# Antibody replacements at the surface of EutL

The target was EutL, a bacterial microcompartment shell protein from Clostridium perfringens, represented here by its circularly permuted BMC domain. The site covered parts of two helices and the neighbouring loops and strands.

Target sequence: MKNDLIRPNVLSVKIISNVSPEMAKKLELEPHHKSLGLITADCDDVTYTALDEATKAAEVDVVYARSMYAGAGNASTKLAGEVIGILAGPSPAEVRSGLNATLDFIDSGV

Starting antibody Fv: VH: QVQLVQSGAEVKKPGASVKVSCKASGYTSINDFIHWVRQAPGQGLEWMGYINILYGNTKYNEKFKGKATMTSDTSASTAYMELSSLRSDDTAVYYCARRSLENRTAFDYWGQGTTVTVSS VL: DIVMTQSPSTLSASVGDRVTITCKASQSVSDYLAWYQQKPGKAPKLLISDATSLQSGVPSRFSGSGSGTEFTLTISSLQPDDFATYFCQQYYSGPATFGQGTKLEIK

The two are predicted to dock like this:
């Protein structure tokens, strides 16, 4: 194990370059939240911390963060929670900077 | 209202370093990011990077990694940019800037600029 | 990096004229495009963000249009205060990049 700890896996990363008015309303976005960065990873503790670190490293806000768990079908293999996090920012460039900061934090094992 | 005030002009010899300051005052948001932009004589503008004054986090344009070092003093609301190993092509006006607090898309607030001249 | 190319490099015009400045991006920047005005010895001043949105306090004779790779700044009736250099800037992809500028001179 790297750094003597289990590292979370990043499952997906996506950028919405120009958020629709409908999505902005559903997420209760502020006027400056024009782009979104979506990340899914398989460890909620590290991922929540990584999202918080991203807000210090780029002009983004965390507008969604939820833990999701798989059904009971494979209890021993499905006990780890998945996290869906959404960063919002004023442009795709800033959202990408925030996502990269999130990924760098997760990759560092801290 | 937001105001950015920069340090005065500097004249340096090749190989020296220089540290430019940018003091922010007025209304600030939770995101206290200061951007640095340079303009060589008669040329366009180049984005150099930014710093979060509150936390010290930085992002650099790859072109300026190793040339520029950005730091901050949170208690003084001041950002700094140090340019090392100065060359004559580092002669430029260096601006600090920040995004509008409302739309945060483009640079609405600019310092007055600091002229750095590097000459033999 | 995304290259921003402005045209013309210099434009001569008279008070009252309508002028148009063009900015072309080397790849799509959607509508993440700003326009700035800069006078000698002064910092740039934001005129337009998001390709078309007029900044508060900027006269309505300024307008922006375009999306993707081609953008225009229009001044509908030049005033003496408008003689300056104009820059476009994309903020779609890092690093942010600027056009080389268009100098608007009095004829």

All structures and binding outcomes here were predicted, not measured. Numbering is sequential along each chain and follows no antibody scheme, and antibody residues are marked heavy or light.

Initially, heavy F33 and CDR-H2 covered target K56 to E59, while heavy R99 paired with target E59 and E94. Light Y32, Y91 and Y92 met target S91 to A93, and light D50 paired with target K34. Each trial modified the incumbent, meaning the best design so far.

## Trial 1: heavy Y55I and R99A

Due to heavy Y55I and R99A, the predicted interaction was severely undermined, and the starting design stayed. Alanine gave up the arginine's salt bridges to target E59 and E94. The antibody adopted another pose, with heavy position 55 leaving target K56 for L38, Y64 and I86. Losing a polar anchor may have caused the move, but neither replacement was tested alone.

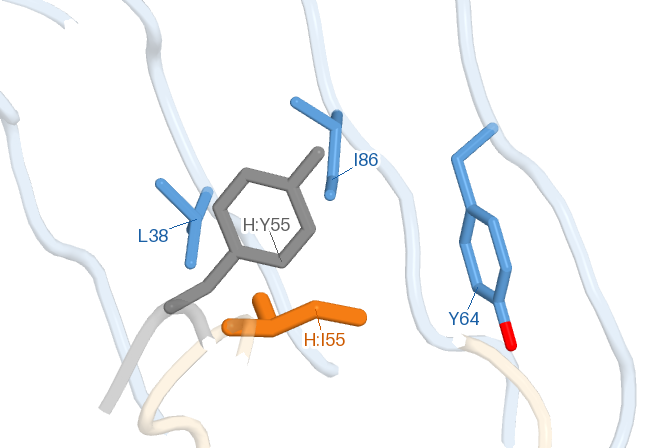
Heavy Y55I near target L38, Y64 and I86, with the old binder overlaid on the new pose (old side chain gray, new orange, target residues blue). Throughout, dashed lines are the polar contacts of just the one model drawn; some don't hold up in repeat predictions, and the text doesn't count them.

## Trial 2: heavy L101P and N103D

The heavy L101P and N103D variant was judged a better binder in the prediction and became the incumbent. Heavy position 101 had no stable contact before or after, while heavy 103 went from grazing target H32, K34 and P90 to grazing only H32. Elsewhere, heavy R104 gained a salt bridge to target D61 and heavy N31 a hydrogen bond to the target T55 backbone, although heavy T105 eased off target P90. Proline restricts backbone motion, so it may have helped shape CDR-H3.

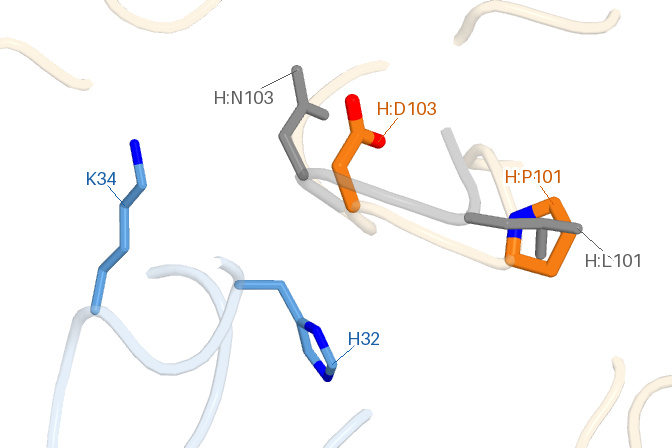
Heavy N103D and L101P with target H32 and K34.

## Trial 3: heavy D108A and light S30D

The thing to know about heavy D108A with light S30D is that the pair strengthened the modelled interaction, so both were kept. Heavy position 108 remained without a lasting contact, and light 30 shifted its glancing touch from target N18 to S17. Target E59 lost its hydrogen bond with heavy H35 and its packing against heavy R99. These contacts did not explain the gain.

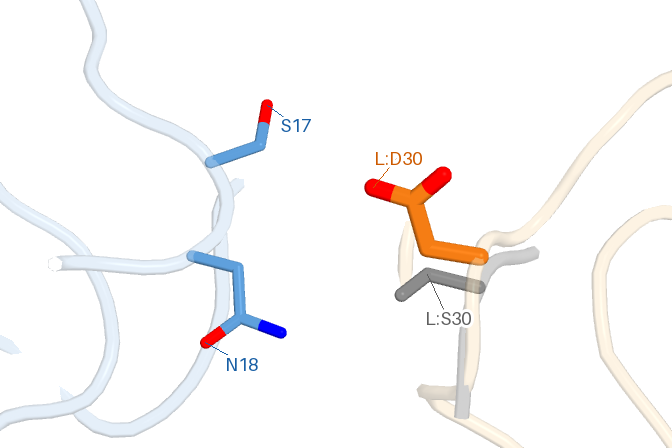
Light S30D with target S17 and N18.

## Trial 4: heavy D32I and D103T

The heavy D32I and D103T variant was expected to bind about as well as the incumbent, which stayed. Heavy position 32 engaged the target as neither aspartate nor isoleucine, and the threonine merely brushed target P90 as well as H32. Light Y92 gained a hydrogen bond and packing with target S17, without evident benefit.

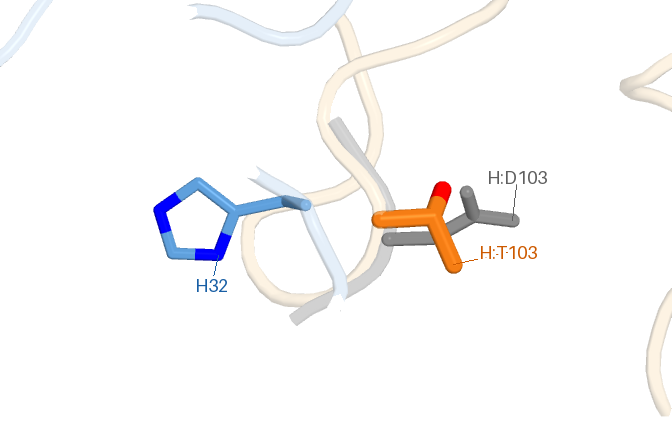
Heavy D103T with target H32.

## Trial 5: heavy L54K, D103E and T105S

Due to heavy L54K, D103E and T105S, the computed interaction was slightly reinforced, giving a new incumbent. Heavy position 54 still had no stable contact. The longer glutamate grazed target P90 in addition to H32, while serine kept the threonine's faint touch on target P90 but not K34. The heavy E102 backbone gained a hydrogen bond to target H32, suggesting a small loop adjustment that could not be assigned to any one replacement.

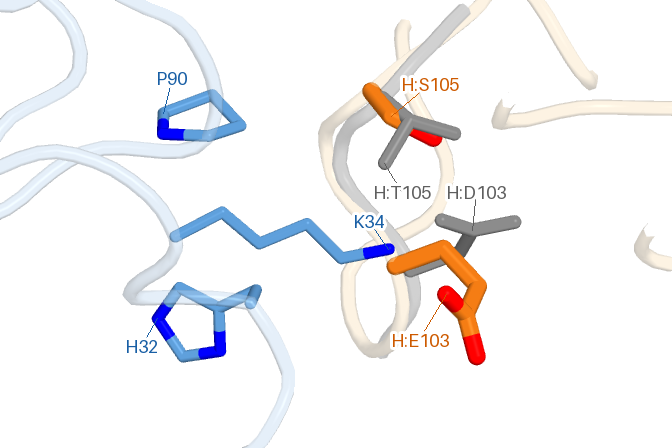
Heavy D103E and T105S with target H32, K34 and P90.

## Trial 6: heavy K59Y and R99K

Compared with the incumbent, the heavy K59Y and R99K variant was judged slightly worse in predicted binding and was dropped. Lysine preserved the salt bridges to target E59 and E94, but tyrosine only skimmed target S97, where heavy K59 had rested. The heavy E102 bond to target H32 and the packing of light D50 against target K34 also went. Conserving the charge pairing was not enough in this combination.

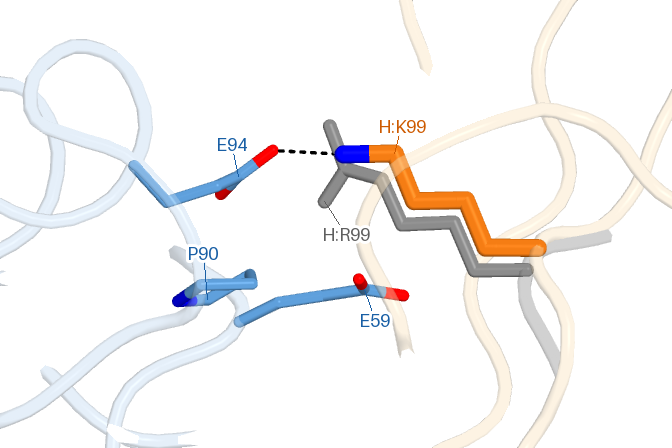
Heavy R99K with target E59, P90 and E94.

## Trial 7: heavy R99N and light Y91N

The main point about heavy R99N with light Y91N is that predicted binding hardly changed, so the incumbent stood. Heavy N99 traded the salt bridges for a hydrogen bond to target E59, and light N91 retained the backbone bond to target S91. A neutral polar residue apparently could serve at heavy 99, perhaps helped by new hydrogen bonds from heavy K59 to target S97 and from the heavy P101 backbone to target H32.

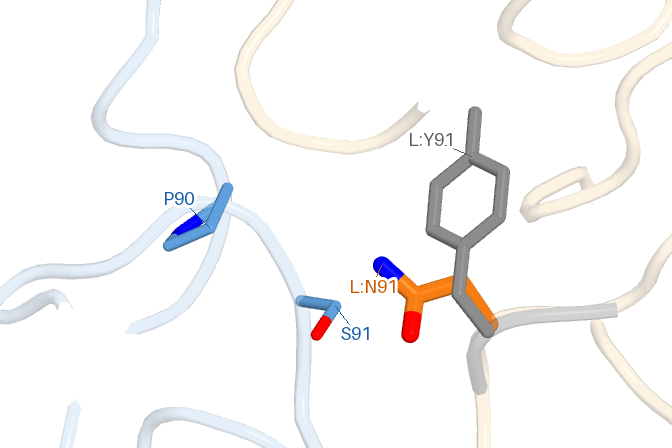
Light Y91N with target P90 and S91.

## Trial 8: heavy R99H and E102Y

The heavy R99H and E102Y variant was expected to bind less tightly than the incumbent and was discarded. In a changed pose, histidine bonded to target E30 instead of pairing with E59 and E94. Heavy position 102 lost its backbone bond to target H32 and only grazed target K25. Histidine, shorter than arginine and mostly neutral, may have fitted the acidic patch poorly, though the tyrosine could also have been responsible.

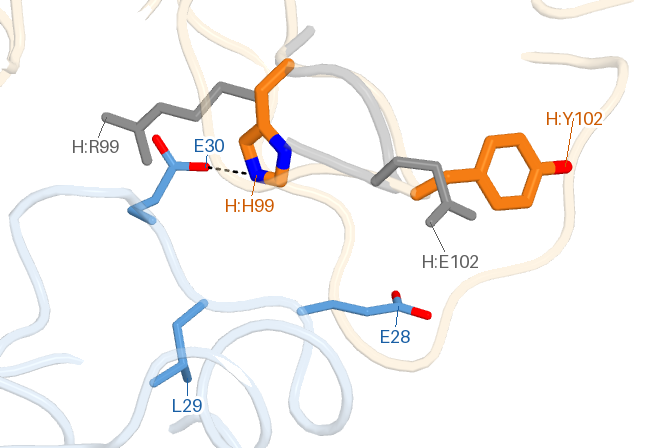
Heavy R99H and E102Y with target E28, L29 and E30, the old binder overlaid on the new pose.

## Trial 9: heavy E102D and light Y91L

With heavy E102D and light Y91L, the modelled interaction was essentially undisturbed, and neither was kept. Aspartate brushed target P31 and H32 without the earlier backbone bond, while heavy R104 exchanged its salt bridge to target D61 for hydrogen bonds with target H32. Leucine held the bond to target S91, which needed only its backbone.

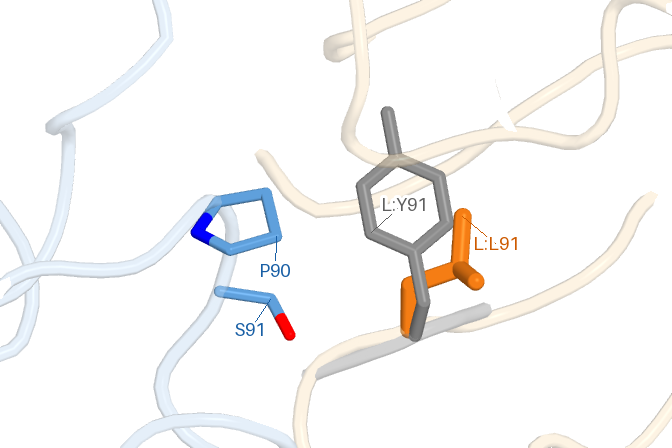
Light Y91L with target P90 and S91.

## Trial 10: heavy I30T and D32K, light Y91L

The variant combining heavy I30T and D32K with light Y91L was judged roughly equivalent in computed binding, leaving the incumbent in place. Neither heavy position had a stable contact before or after, and leucine again preserved the backbone bond to target S91. Nearby, heavy N31 switched its hydrogen bond from target T55 to E59.

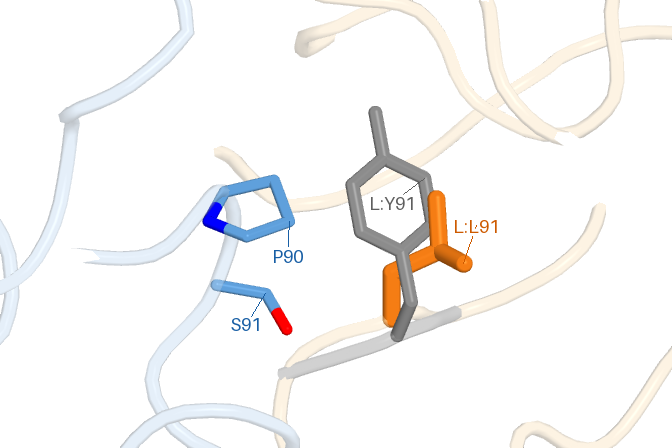
Light Y91L beside target P90 and S91.

## Trial 11: heavy Y55Q and light G94I

The thing to know about heavy Y55Q with light G94I is that they left predicted binding about level and were not retained. Glutamine lay against target K56 as tyrosine had, suggesting that the ring was dispensable. Isoleucine made fuller contact with target A93 than glycine had, but heavy Y50 and K59 lost their packing against target A57 and S97, respectively, possibly offsetting that.

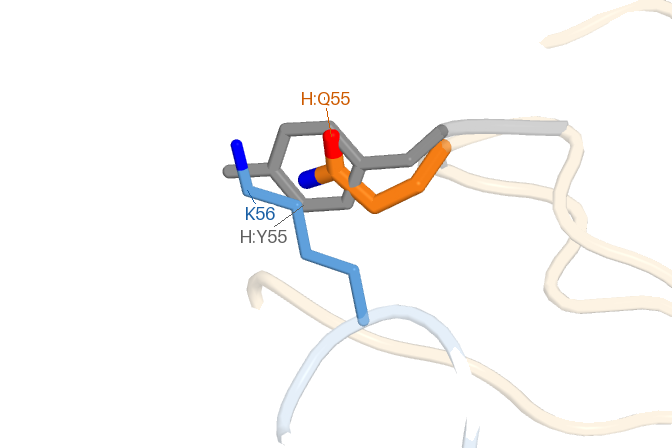
Heavy Y55Q with target K56.

## Trial 12: heavy D32I and E103T

The heavy D32I and E103T variant was expected to roughly match the incumbent, which remained. Heavy position 32 again found no partner, and threonine skimmed target H32 and P90 as glutamate had. The heavy E102 bond to target H32 disappeared without evident cost, arguing against its being essential.

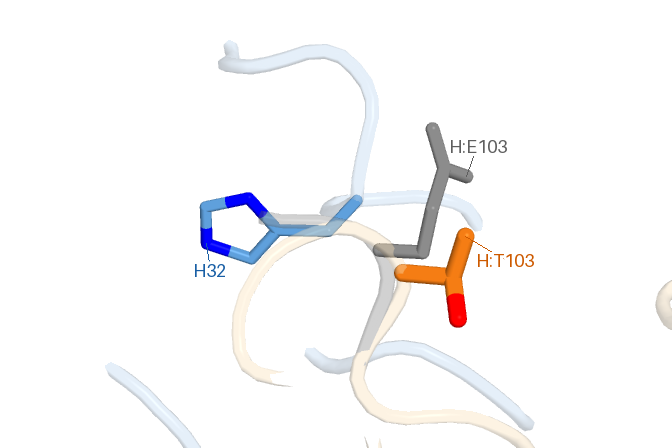
Heavy E103T with target H32.

## Trial 13: heavy Y55I and E103D, light Y92D

Due to heavy Y55I and E103D plus light Y92D, the predicted interaction was undermined, so the incumbent held. Isoleucine still rested on target K56, and heavy D103 gained a salt bridge to target K34, but heavy R104 lost its bridge to target D61. Light D92 kept the backbone bond to target A93 while losing the packing against target P92. Aromatic rings sit well against proline, making that loss a plausible, though unisolated, cause.

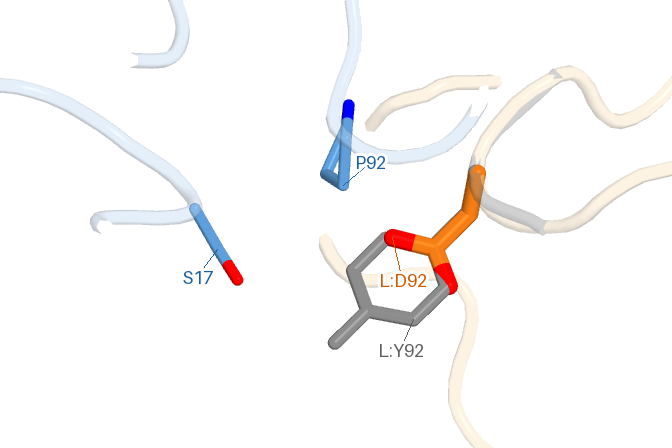
Light Y92D with target S17 and P92.

## Trial 14: heavy E103F and R104F, light Y32F

Set against the incumbent, the variant with heavy E103F and R104F and light Y32F was judged about equal in modelled binding and was not adopted. Heavy F103 settled against target P31, and heavy F104 still covered target H32 and P90 without the bridge to D61. Lacking a hydroxyl, light F32 lost the hydrogen bonds to target S17 and S35 but lay against S17 and N18 as well as K34, S91 and P92. Broader packing may have compensated, along with a new hydrogen bond from light D30 to target N18.

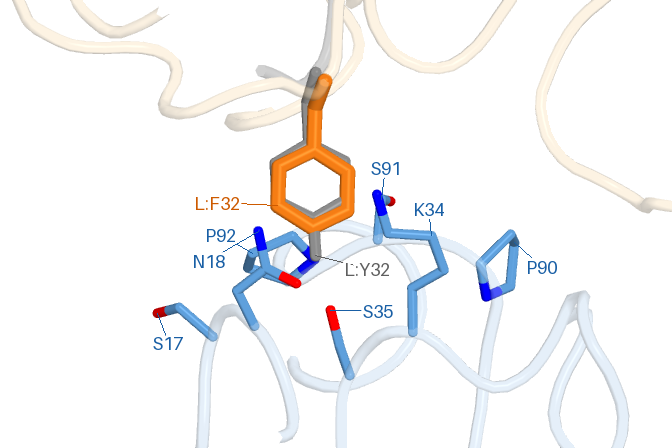
Light Y32F with target S17, N18, K34, S35, P90, S91 and P92.

## Trial 15: heavy N31E and K59S

The main point about heavy N31E with K59S is that predicted binding stayed about the same, and neither was carried forward. Glutamate lost the bond to the target T55 backbone and sat near the like charge of target E59, while the short serine lost contact with target S97. A new salt bridge between heavy R104 and target E59 may have balanced these costs.

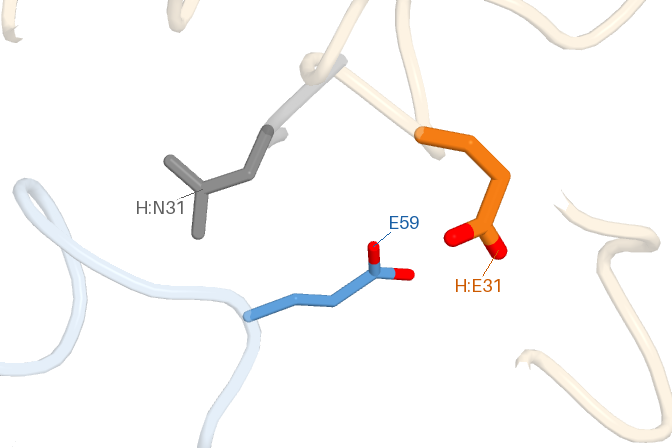
Heavy N31E with target E59, the old binder overlaid on the new pose.

## The resulting design

The best design came from trial 5 and carried heavy L54K, L101P, N103E, T105S and D108A, plus light S30D. Its predicted binding was far better than the starting design's, and its interface was modelled with confidence.

Final sequence: VH: QVQLVQSGAEVKKPGASVKVSCKASGYTSINDFIHWVRQAPGQGLEWMGYINIKYGNTKYNEKFKGKATMTSDTSASTAYMELSSLRSDDTAVYYCARRSPEERSAFAYWGQGTTVTVSS VL: DIVMTQSPSTLSASVGDRVTITCKASQSVDDYLAWYQQKPGKAPKLLISDATSLQSGVPSRFSGSGSGTEFTLTISSLQPDDFATYFCQQYYSGPATFGQGTKLEIK

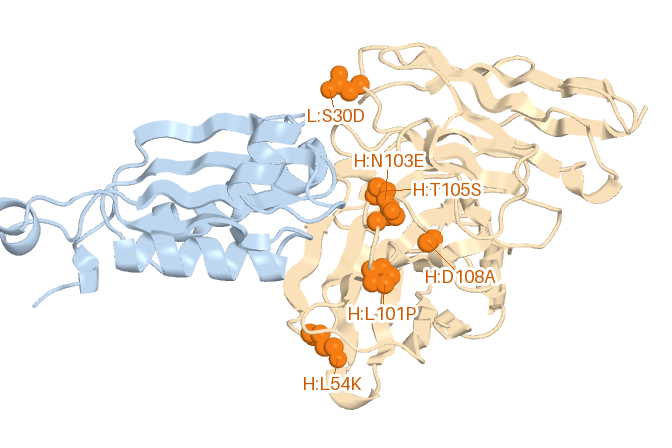
The whole final complex, with the target pale blue, the binder pale orange and side chains that differ from the start as orange spheres.

## What this target wants

The predictions favored a polar side chain at heavy 99 that reached target E59: arginine also paired with target E94, and asparagine was tolerated. They also favored an aromatic ring at light 32, tyrosine at light 92 against target P92, and a large residue at heavy 104 over target H32 and P90. Heavy F33, Y50, N52 and N57 around target K56 to E59, and light D50 opposite target K34, carried contacts but were never varied. Light 91 bonded through its backbone and accepted different side chains.

The predicted gains came from grouped replacements at or beyond the interface edge, mostly in CDR-H3. The choices to avoid were alanine or histidine at heavy 99, tyrosine at heavy 102, isoleucine at heavy 55 and aspartate at light 92, although each was tested only alongside other replacements.